# Fitting a nanobody to a Streptomyces DUF1203 protein

A binder at this site had to satisfy several kinds of chemistry at once: a helix mixing acidic and hydrophobic side chains, a strand with backbone groups available for hydrogen bonding, and a loop rich in glycine, alanine and proline. The target was a DUF1203 domain-containing protein from Streptomyces, and the binder was a nanobody. Every structure and binding outcome here was computed, and none was measured.

Target sequence: MRRADDAGRPPVPVTDEEGGAPLRCCLRRSEPGESIVLVSYAPLRRWAAATGADPGPYDEQGPVFVHARKCAGPAGAELPFTGARRVVRRYSAAGHILGGRLVEDPDGFDAAFAEAFADPEVSLVHVRAVEYGCFLYEVRRG

Starting nanobody: EVQLVESGGGLVQAGGSLRLSCVASGITFSYYLLAWYRQPPGNERDWVATILSRGEFYADSVKGRFTVSRDNAKNTLYLQMNSLEPEDTATYYCWDFLRGIWGQGTLVTVSS

Predicted structure:
Amino acid sequence: MRRADDAGRPPVPVTDEEGGAPLRCCLRRSEPGESIVLVSYAPLRRWAAATGADPGPYDEQGPVFVHARKCAGPAGAELPFTGARRVVRRYSAAGHILGGRLVEDPDGFDAAFAEAFADPEVSLVHVRAVEYGCFLYEVRRG
Amino acid sequence: EVQLVESGGGLVQAGGSLRLSCVASGITFSYYLLAWYRQPPGNERDWVATILSRGEFYADSVKGRFTVSRDNAKNTLYLQMNSLEPEDTATYYCWDFLRGIWGQGTLVTVSS
């Protein structure tokens, strides 16, 4: 875990007594009793730094949960976080928003991703919570 | 550490067939967002095919000749390439959209 998150603040570990927190590091929900950290995370800024894009006003940061300890990363056979409705937000290569789609049912994610990447202007997709708007994960065109 | 390893490349005459495999080491292919790309010598990587849970999508240049598939029990992504042409010569890479990782590549050379 880095000493400072994307807002320059130190991580603050907590025990997740109830479990169920969406974890950015492995894209699953925490189990009761796991040690997790709530951090400020700027996914578009990080992507832009790696690609040379300049999102300008589209840049944003917000809260994500991660494991407090080193995590093995994503695994499993199912798409992450499909148990609730999500926004699939599309970005250009420049890091500008091209649009978004509300996906209300778990069966709709494949269609949303297929539609997004059928458009050659789309370079990046965020999957975000609806009610709080939090970043859950990204899907990058290769 | 997670790695993708492509295999099955080689030299083949035009009109021939090859089947490429991509195996993830140390983890299960976790999600239905997988693709094949290729990089012809001296060129950029080009998209070839994408597999989702309910469908497959292909670049126009390979439609009807290439088939993408996967075997989740073997944690393997496949690309069946038929009616190969010299312009199919490239290093072929698998891509995991969710993890944002590439394989190391497998070279396919199609001779006329």

Numbering runs sequentially along each chain and follows no antibody scheme. Each mutant was made from, and compared with, the best design so far, called the template. Substitutions are always in the binder, and the residues they touch are the target's.

## The helix and the strand

The first mutant combined S53D and F97L. Ser53, in CDR2, had hydrogen-bonded to the target's helical Asp110. Phe97, in CDR3, had lain against Phe117, Val139, Arg140 and Arg141, pairing its backbone with that of Arg140. Predicted binding was far weaker than in the template, and no reliable pose emerged. Facing one aspartate with another may have been costly, as may losing the ring.

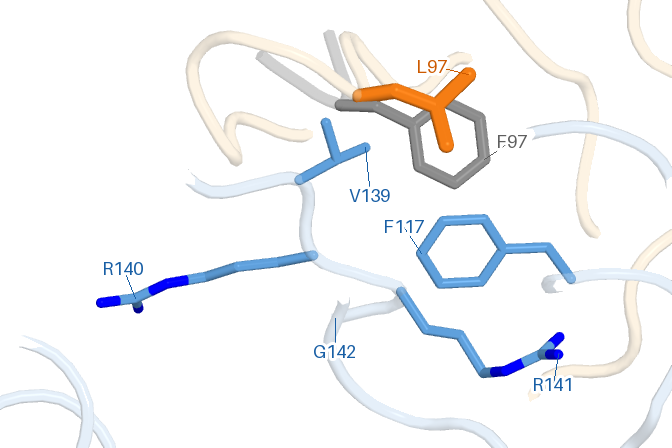
F97L beside the target's Phe117, Val139 and Arg140, with the old side chain gray, the new one orange and target residues blue. Only one of the repeated predictions is pictured each time, with dashes for its possible hydrogen bonds; the discussion ignores those that don't recur across predictions.

L98V and R99S changed CDR3, where Leu98 had touched Tyr137 and Arg99 had hydrogen-bonded to the backbone of Pro74. This mutant was predicted to engage the target far less strongly, and it could not be placed with confidence. The shorter side chains probably could not reach those partners.

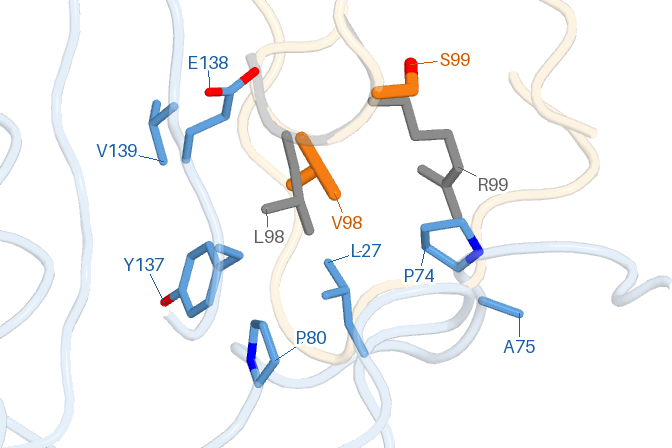
L98V and R99S laid onto the template's pose, near the target's Pro74 and Tyr137.

## CDR1 and the borders of the site

I27N and G100Y replaced Ile27 in CDR1, which had grazed Pro74, and Gly100 in CDR3, which had no steady partner. The modelled interaction was greatly strengthened, and this mutant became the template. Asn27 only brushed Ala75, but Tyr100 lay against Glu138 and Arg140 and hydrogen-bonded to the Glu138 backbone. The binder's Tyr32 also took over from its Tyr31 against the target loop around Leu79. Tyrosine plausibly filled unused space along the strand, though the substitutions were not tested separately.

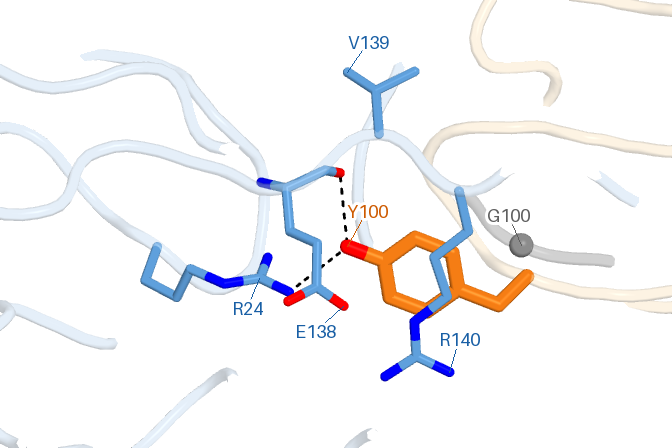
G100Y with the target's Arg24, Glu138 and Arg140.

Next came S30N and F57Y. Ser30 had skimmed Pro74, and Phe57, in CDR2, had rested on Ala114. Predicted binding was stronger, and both were carried forward. Asn30 lightly touched Pro74 and Gly76, Tyr57 stayed on Ala114, and the binder's Arg54 gained contact with Asp110. These small shifts did not clearly explain the gain.

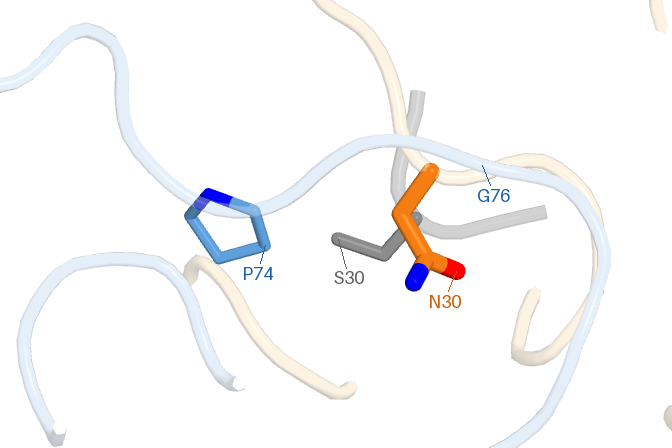
S30N beside the target's Pro74 and Gly76.

Y32M and L52K altered Tyr32, which had covered the target loop from Gly76 to Pro80, and Leu52, which had leaned on Asp110. The mutant was predicted to engage far less strongly and had no dependable pose. Lysine might have been expected to suit an aspartate, but any such benefit apparently failed to offset the lost ring and leucine.

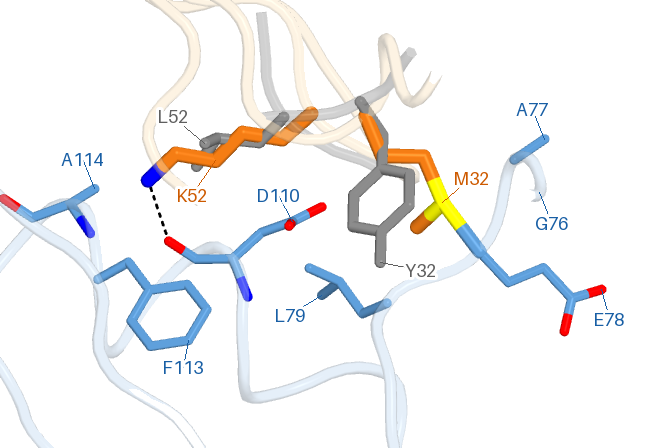
Y32M and L52K with the target's Gly76 to Leu79, Asp110, Phe113 and Ala114.

L34M changed a residue with no steady target contact, while Y100G removed the ring lying on Glu138 and Arg140. The computed interaction was severely undermined. Met34 likewise found no partner, and Gly100 only grazed Arg140, without the bond to Glu138. This reversal supported the inference that Tyr100 had driven the earlier large gain.

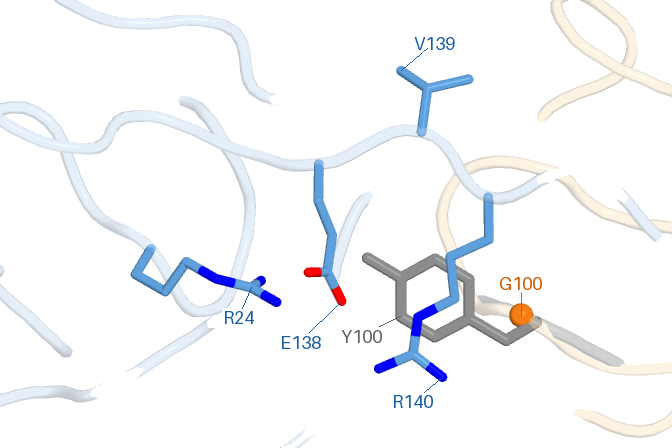
Y100G with the target's Arg24, Glu138 and Arg140.

## The hydrophobic patch and its surroundings

S53L was paired with F97W. Ser53 had touched Leu79 and bonded to Asp110 through both side chain and backbone, while Phe97 had sat against Phe117, Val139 and Arg140. Predicted binding was far weaker. Leu53 kept only the backbone bond, and Trp97 touched Phe117 and Val139 but no longer paired with the Arg140 backbone. The larger ring may have pushed CDR3 away from the strand.

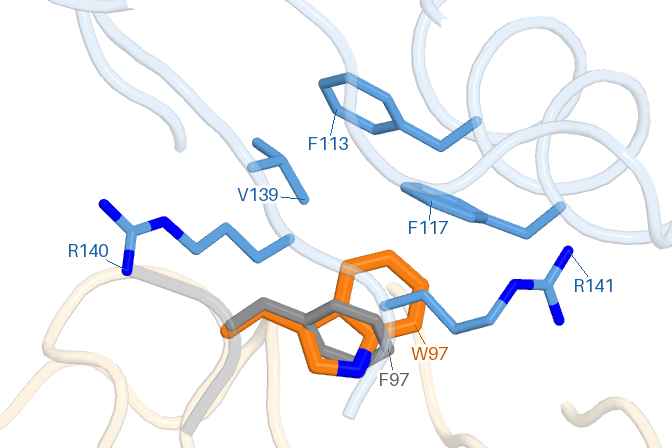
F97W among the target's Phe113, Phe117, Val139 and Arg140.

F97W appeared again at that patch, now with T28H, replacing a CDR1 threonine that had touched Ala75. The mutant was predicted to engage less strongly than the template. His28 added Ala72, Trp97 added Phe113, and the binder's Tyr57 reached Asp110, yet the backbone bond to Arg140 was again missing. Extra contact apparently could not replace it, and the milder loss suggested that S53L had been costly in the previous mutant.

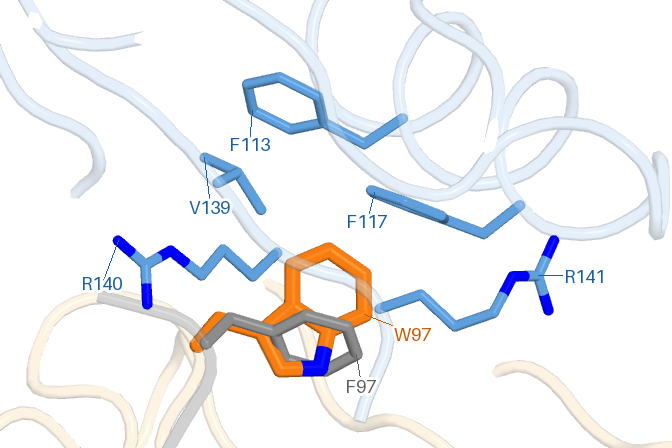
F97W near the target's Phe113, Phe117, Val139 and Arg140.

N30L and Y57K replaced Asn30, lightly touching Pro74 and Gly76, and Tyr57, resting on Ala114. The modelled interaction was roughly preserved, and the template was kept. Leu30 skimmed Gly76 and Ala77, and Lys57 still met Ala114, although the binder's Arg54 and Gly55 lost contacts with Asp110. Both substituted positions seemed tolerant, perhaps because they were peripheral.

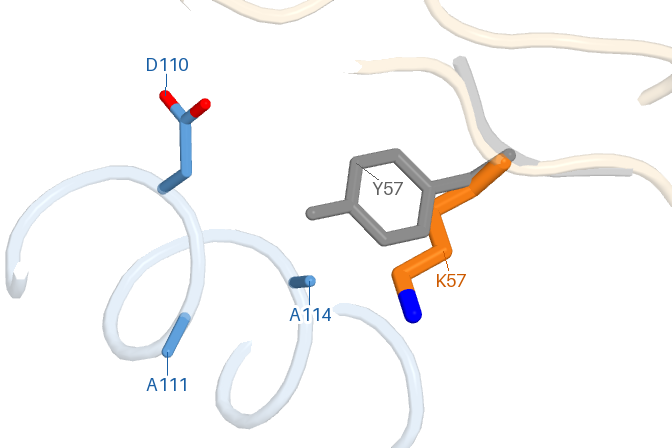
Y57K beside the target's Asp110, Ala111 and Ala114.

## The C-terminus, the loop and the acidic helix

L52N and W95Y changed Leu52, against Asp110, and Trp95, which had spanned the target's C-terminal Arg140 to Gly142 and hydrogen-bonded to the Arg140 backbone. Predicted binding was far weaker, with no trustworthy pose. Tyrosine probably could not reproduce the indole's breadth and bonding geometry, but Asn52 may have contributed.

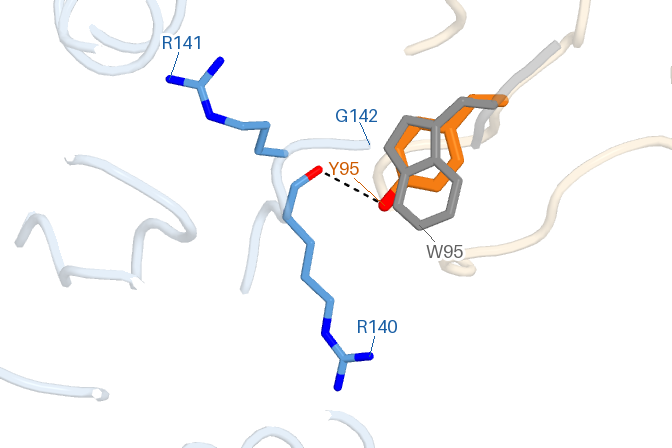
W95Y with the target's Arg140, Arg141 and Gly142.

Y32L and Y57F replaced the tyrosines on the Gly76 to Pro80 loop and on Ala114, respectively. The mutant was predicted to engage less strongly. Leu32 covered only Ala77 to Leu79, Phe57 stayed on Ala114, and the binder's Arg54 lost packing against Asp107. Reduced coverage of the loop was a likely cost, although Y57F also undid part of an earlier improvement.

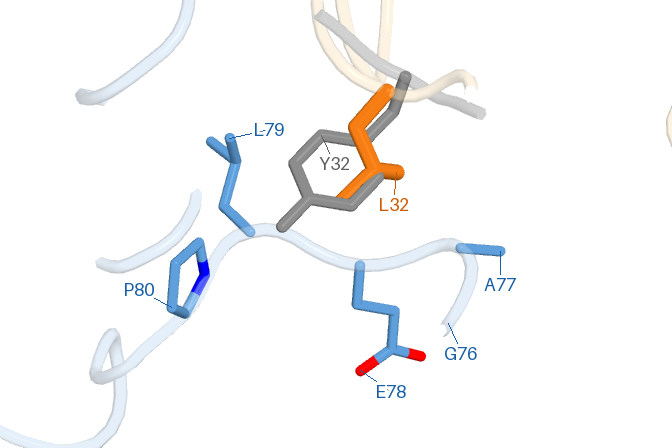
Y32L along the target's Gly76 to Pro80.

L52F and S53D changed neighbours that had both met Asp110, the leucine by packing and the serine by hydrogen bonding. The computed interaction was undermined. Phe52 extended to Phe113 and Ala114, and the binder's Tyr32 gained a bond to the Ala77 backbone. Asp53, however, lost the side-chain bond and put negative charge close to Asp110, a repulsion that probably outweighed those additions.

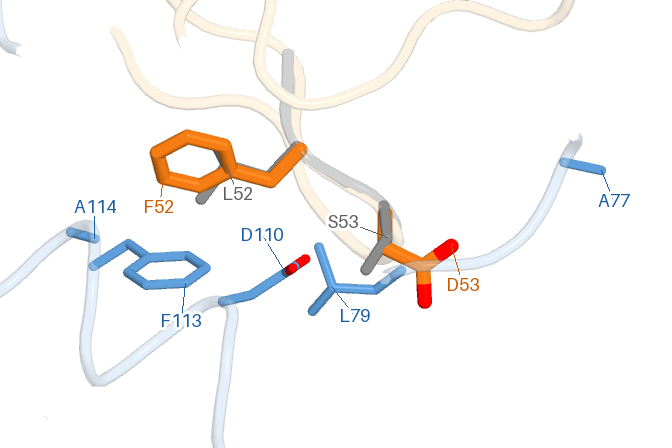
L52F and S53D with the target's Leu79, Asp110, Phe113 and Ala114.

Y32F removed the hydroxyl from the ring covering the target loop, and R54Y replaced a CDR2 arginine that had formed a salt bridge with Asp107 and touched Asp110. Predicted binding was far weaker. Phe32 merely brushed Gly76 and Ala77, while Tyr54 touched both aspartates without a salt bridge. The binder's Ser53 lost its side-chain bond and its Phe97 lost packing on Arg140, although its Tyr100 gained a bond to Glu138. Both the hydroxyl and the positive charge may have mattered.

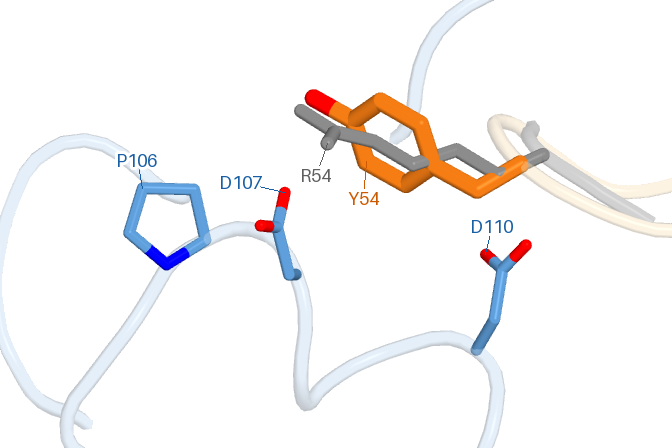
R54Y beside the target's Pro106, Asp107 and Asp110.

G55L and Y100N changed Gly55, whose backbone had bonded to Asp110, and Tyr100, lying along Glu138 and Arg140. The mutant was predicted to engage far less strongly, and its placement was uncertain. Asparagine lacks tyrosine's reach and flat surface, and leucine may have strained a CDR2 turn suited to glycine.

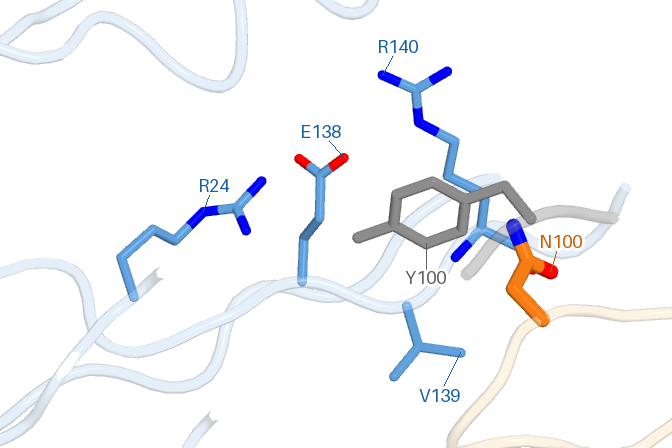
Y100N with the target's Arg24, Glu138 and Arg140.

## Charge and shape across the three CDRs

L52R and F97E put charges in place of Leu52, against Asp110, and Phe97, against Phe117, Val139 and Arg140. The modelled interaction was severely undermined, and the pose shifted. Arg52 met Ala114 instead of Asp110, and the binder's Arg54 lost its salt bridge. Glu97 kept Val139 and the backbone bond to Arg140 but left Phe117, suggesting that this bond could not compensate for a charge in a hydrophobic patch.

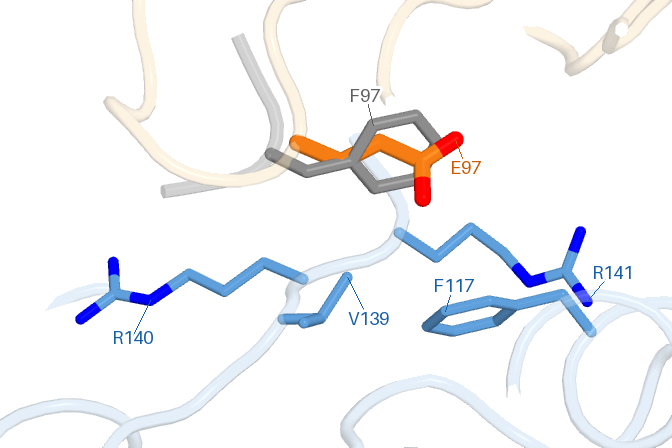
F97E among the target's Phe117, Val139, Arg140 and Arg141.

Y31K and L52V replaced Tyr31, by then only grazing Gly76, and Leu52 at Asp110. Predicted binding was weaker. Lys31 touched Ala77 and Val52 still met Asp110, but the binder's Ser53 lost Leu79, and its Arg54 and Gly55 lost contacts with Asp110. The shorter, branched valine may have unsettled CDR2.

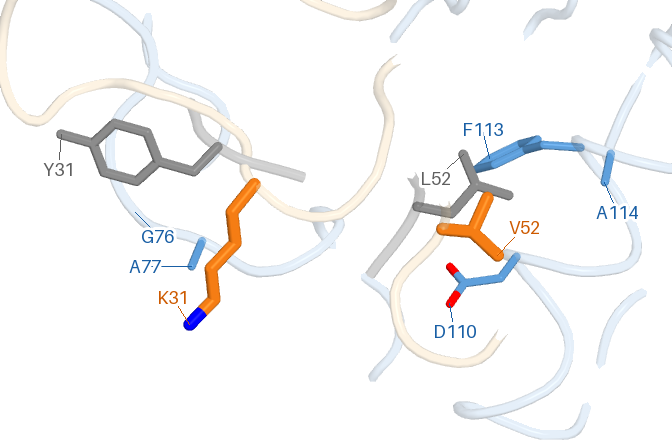
Y31K and L52V with the target's Gly76, Ala77, Asp110 and Ala114.

Y31E and F97M changed that lightly engaged Tyr31 and the Phe97 that had met Phe117, Val139 and Arg140. The mutant was predicted to engage more strongly and became the template. Glu31 lay against Gly76 and Ala77 and formed a backbone-to-backbone bond with Gly76. Met97 gave up packing on Arg140 but kept its backbone bond, along with Phe117 and Val139. Flexible, nonpolar methionine plausibly fitted without disturbing the strand pairing, though either substitution could have supplied the gain.

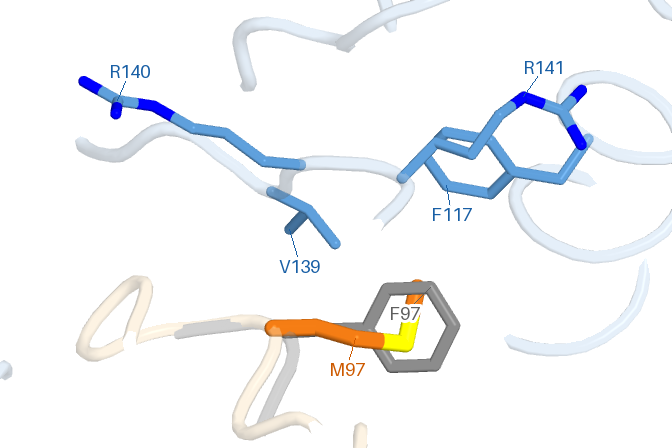
F97M among the target's Phe117, Val139 and Arg140.

## What the target wants from a binder

The best design carried I27N, S30N, Y31E, F57Y, F97M and G100Y. It was predicted to bind far more strongly than the starting nanobody, with a confidently modelled interface.

Final nanobody: EVQLVESGGGLVQAGGSLRLSCVASGNTFNEYLLAWYRQPPGNERDWVATILSRGEYYADSVKGRFTVSRDNAKNTLYLQMNSLEPEDTATYYCWDMLRYIWGQGTLVTVSS

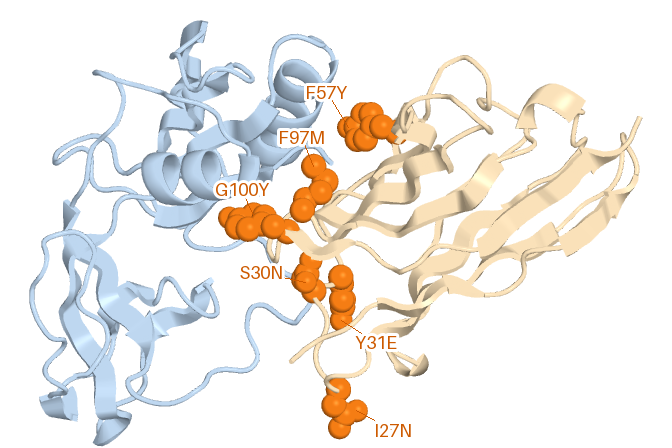
The whole final complex, with the target pale blue, the binder pale orange and side chains that differ from the start as orange spheres.

Because substitutions came in pairs, each preference was an inference. Along the target's strand, the predictions favored the binder's Tyr100 on Glu138 and Arg140, Trp95 at the C-terminus, and methionine or phenylalanine at 97, meeting Phe117 and Val139 while pairing with the Arg140 backbone. Against the target's loop, they favored the binder's Tyr32, Glu31 and the long side chains of Leu98 and Arg99. At the acidic helix, they favored its Leu52, a small hydrogen-bond donor in Ser53, a positive Arg54 and a compact Gly55. Binder positions 30 and 57 appeared more forgiving.

The predictions disfavored negative charge facing the target's Asp110, tryptophan, leucine or glutamate at binder position 97, and every replacement tried for the binder's Tyr32, Leu52 or Tyr100. Added contact was not enough when it came at the expense of existing hydrogen bonds.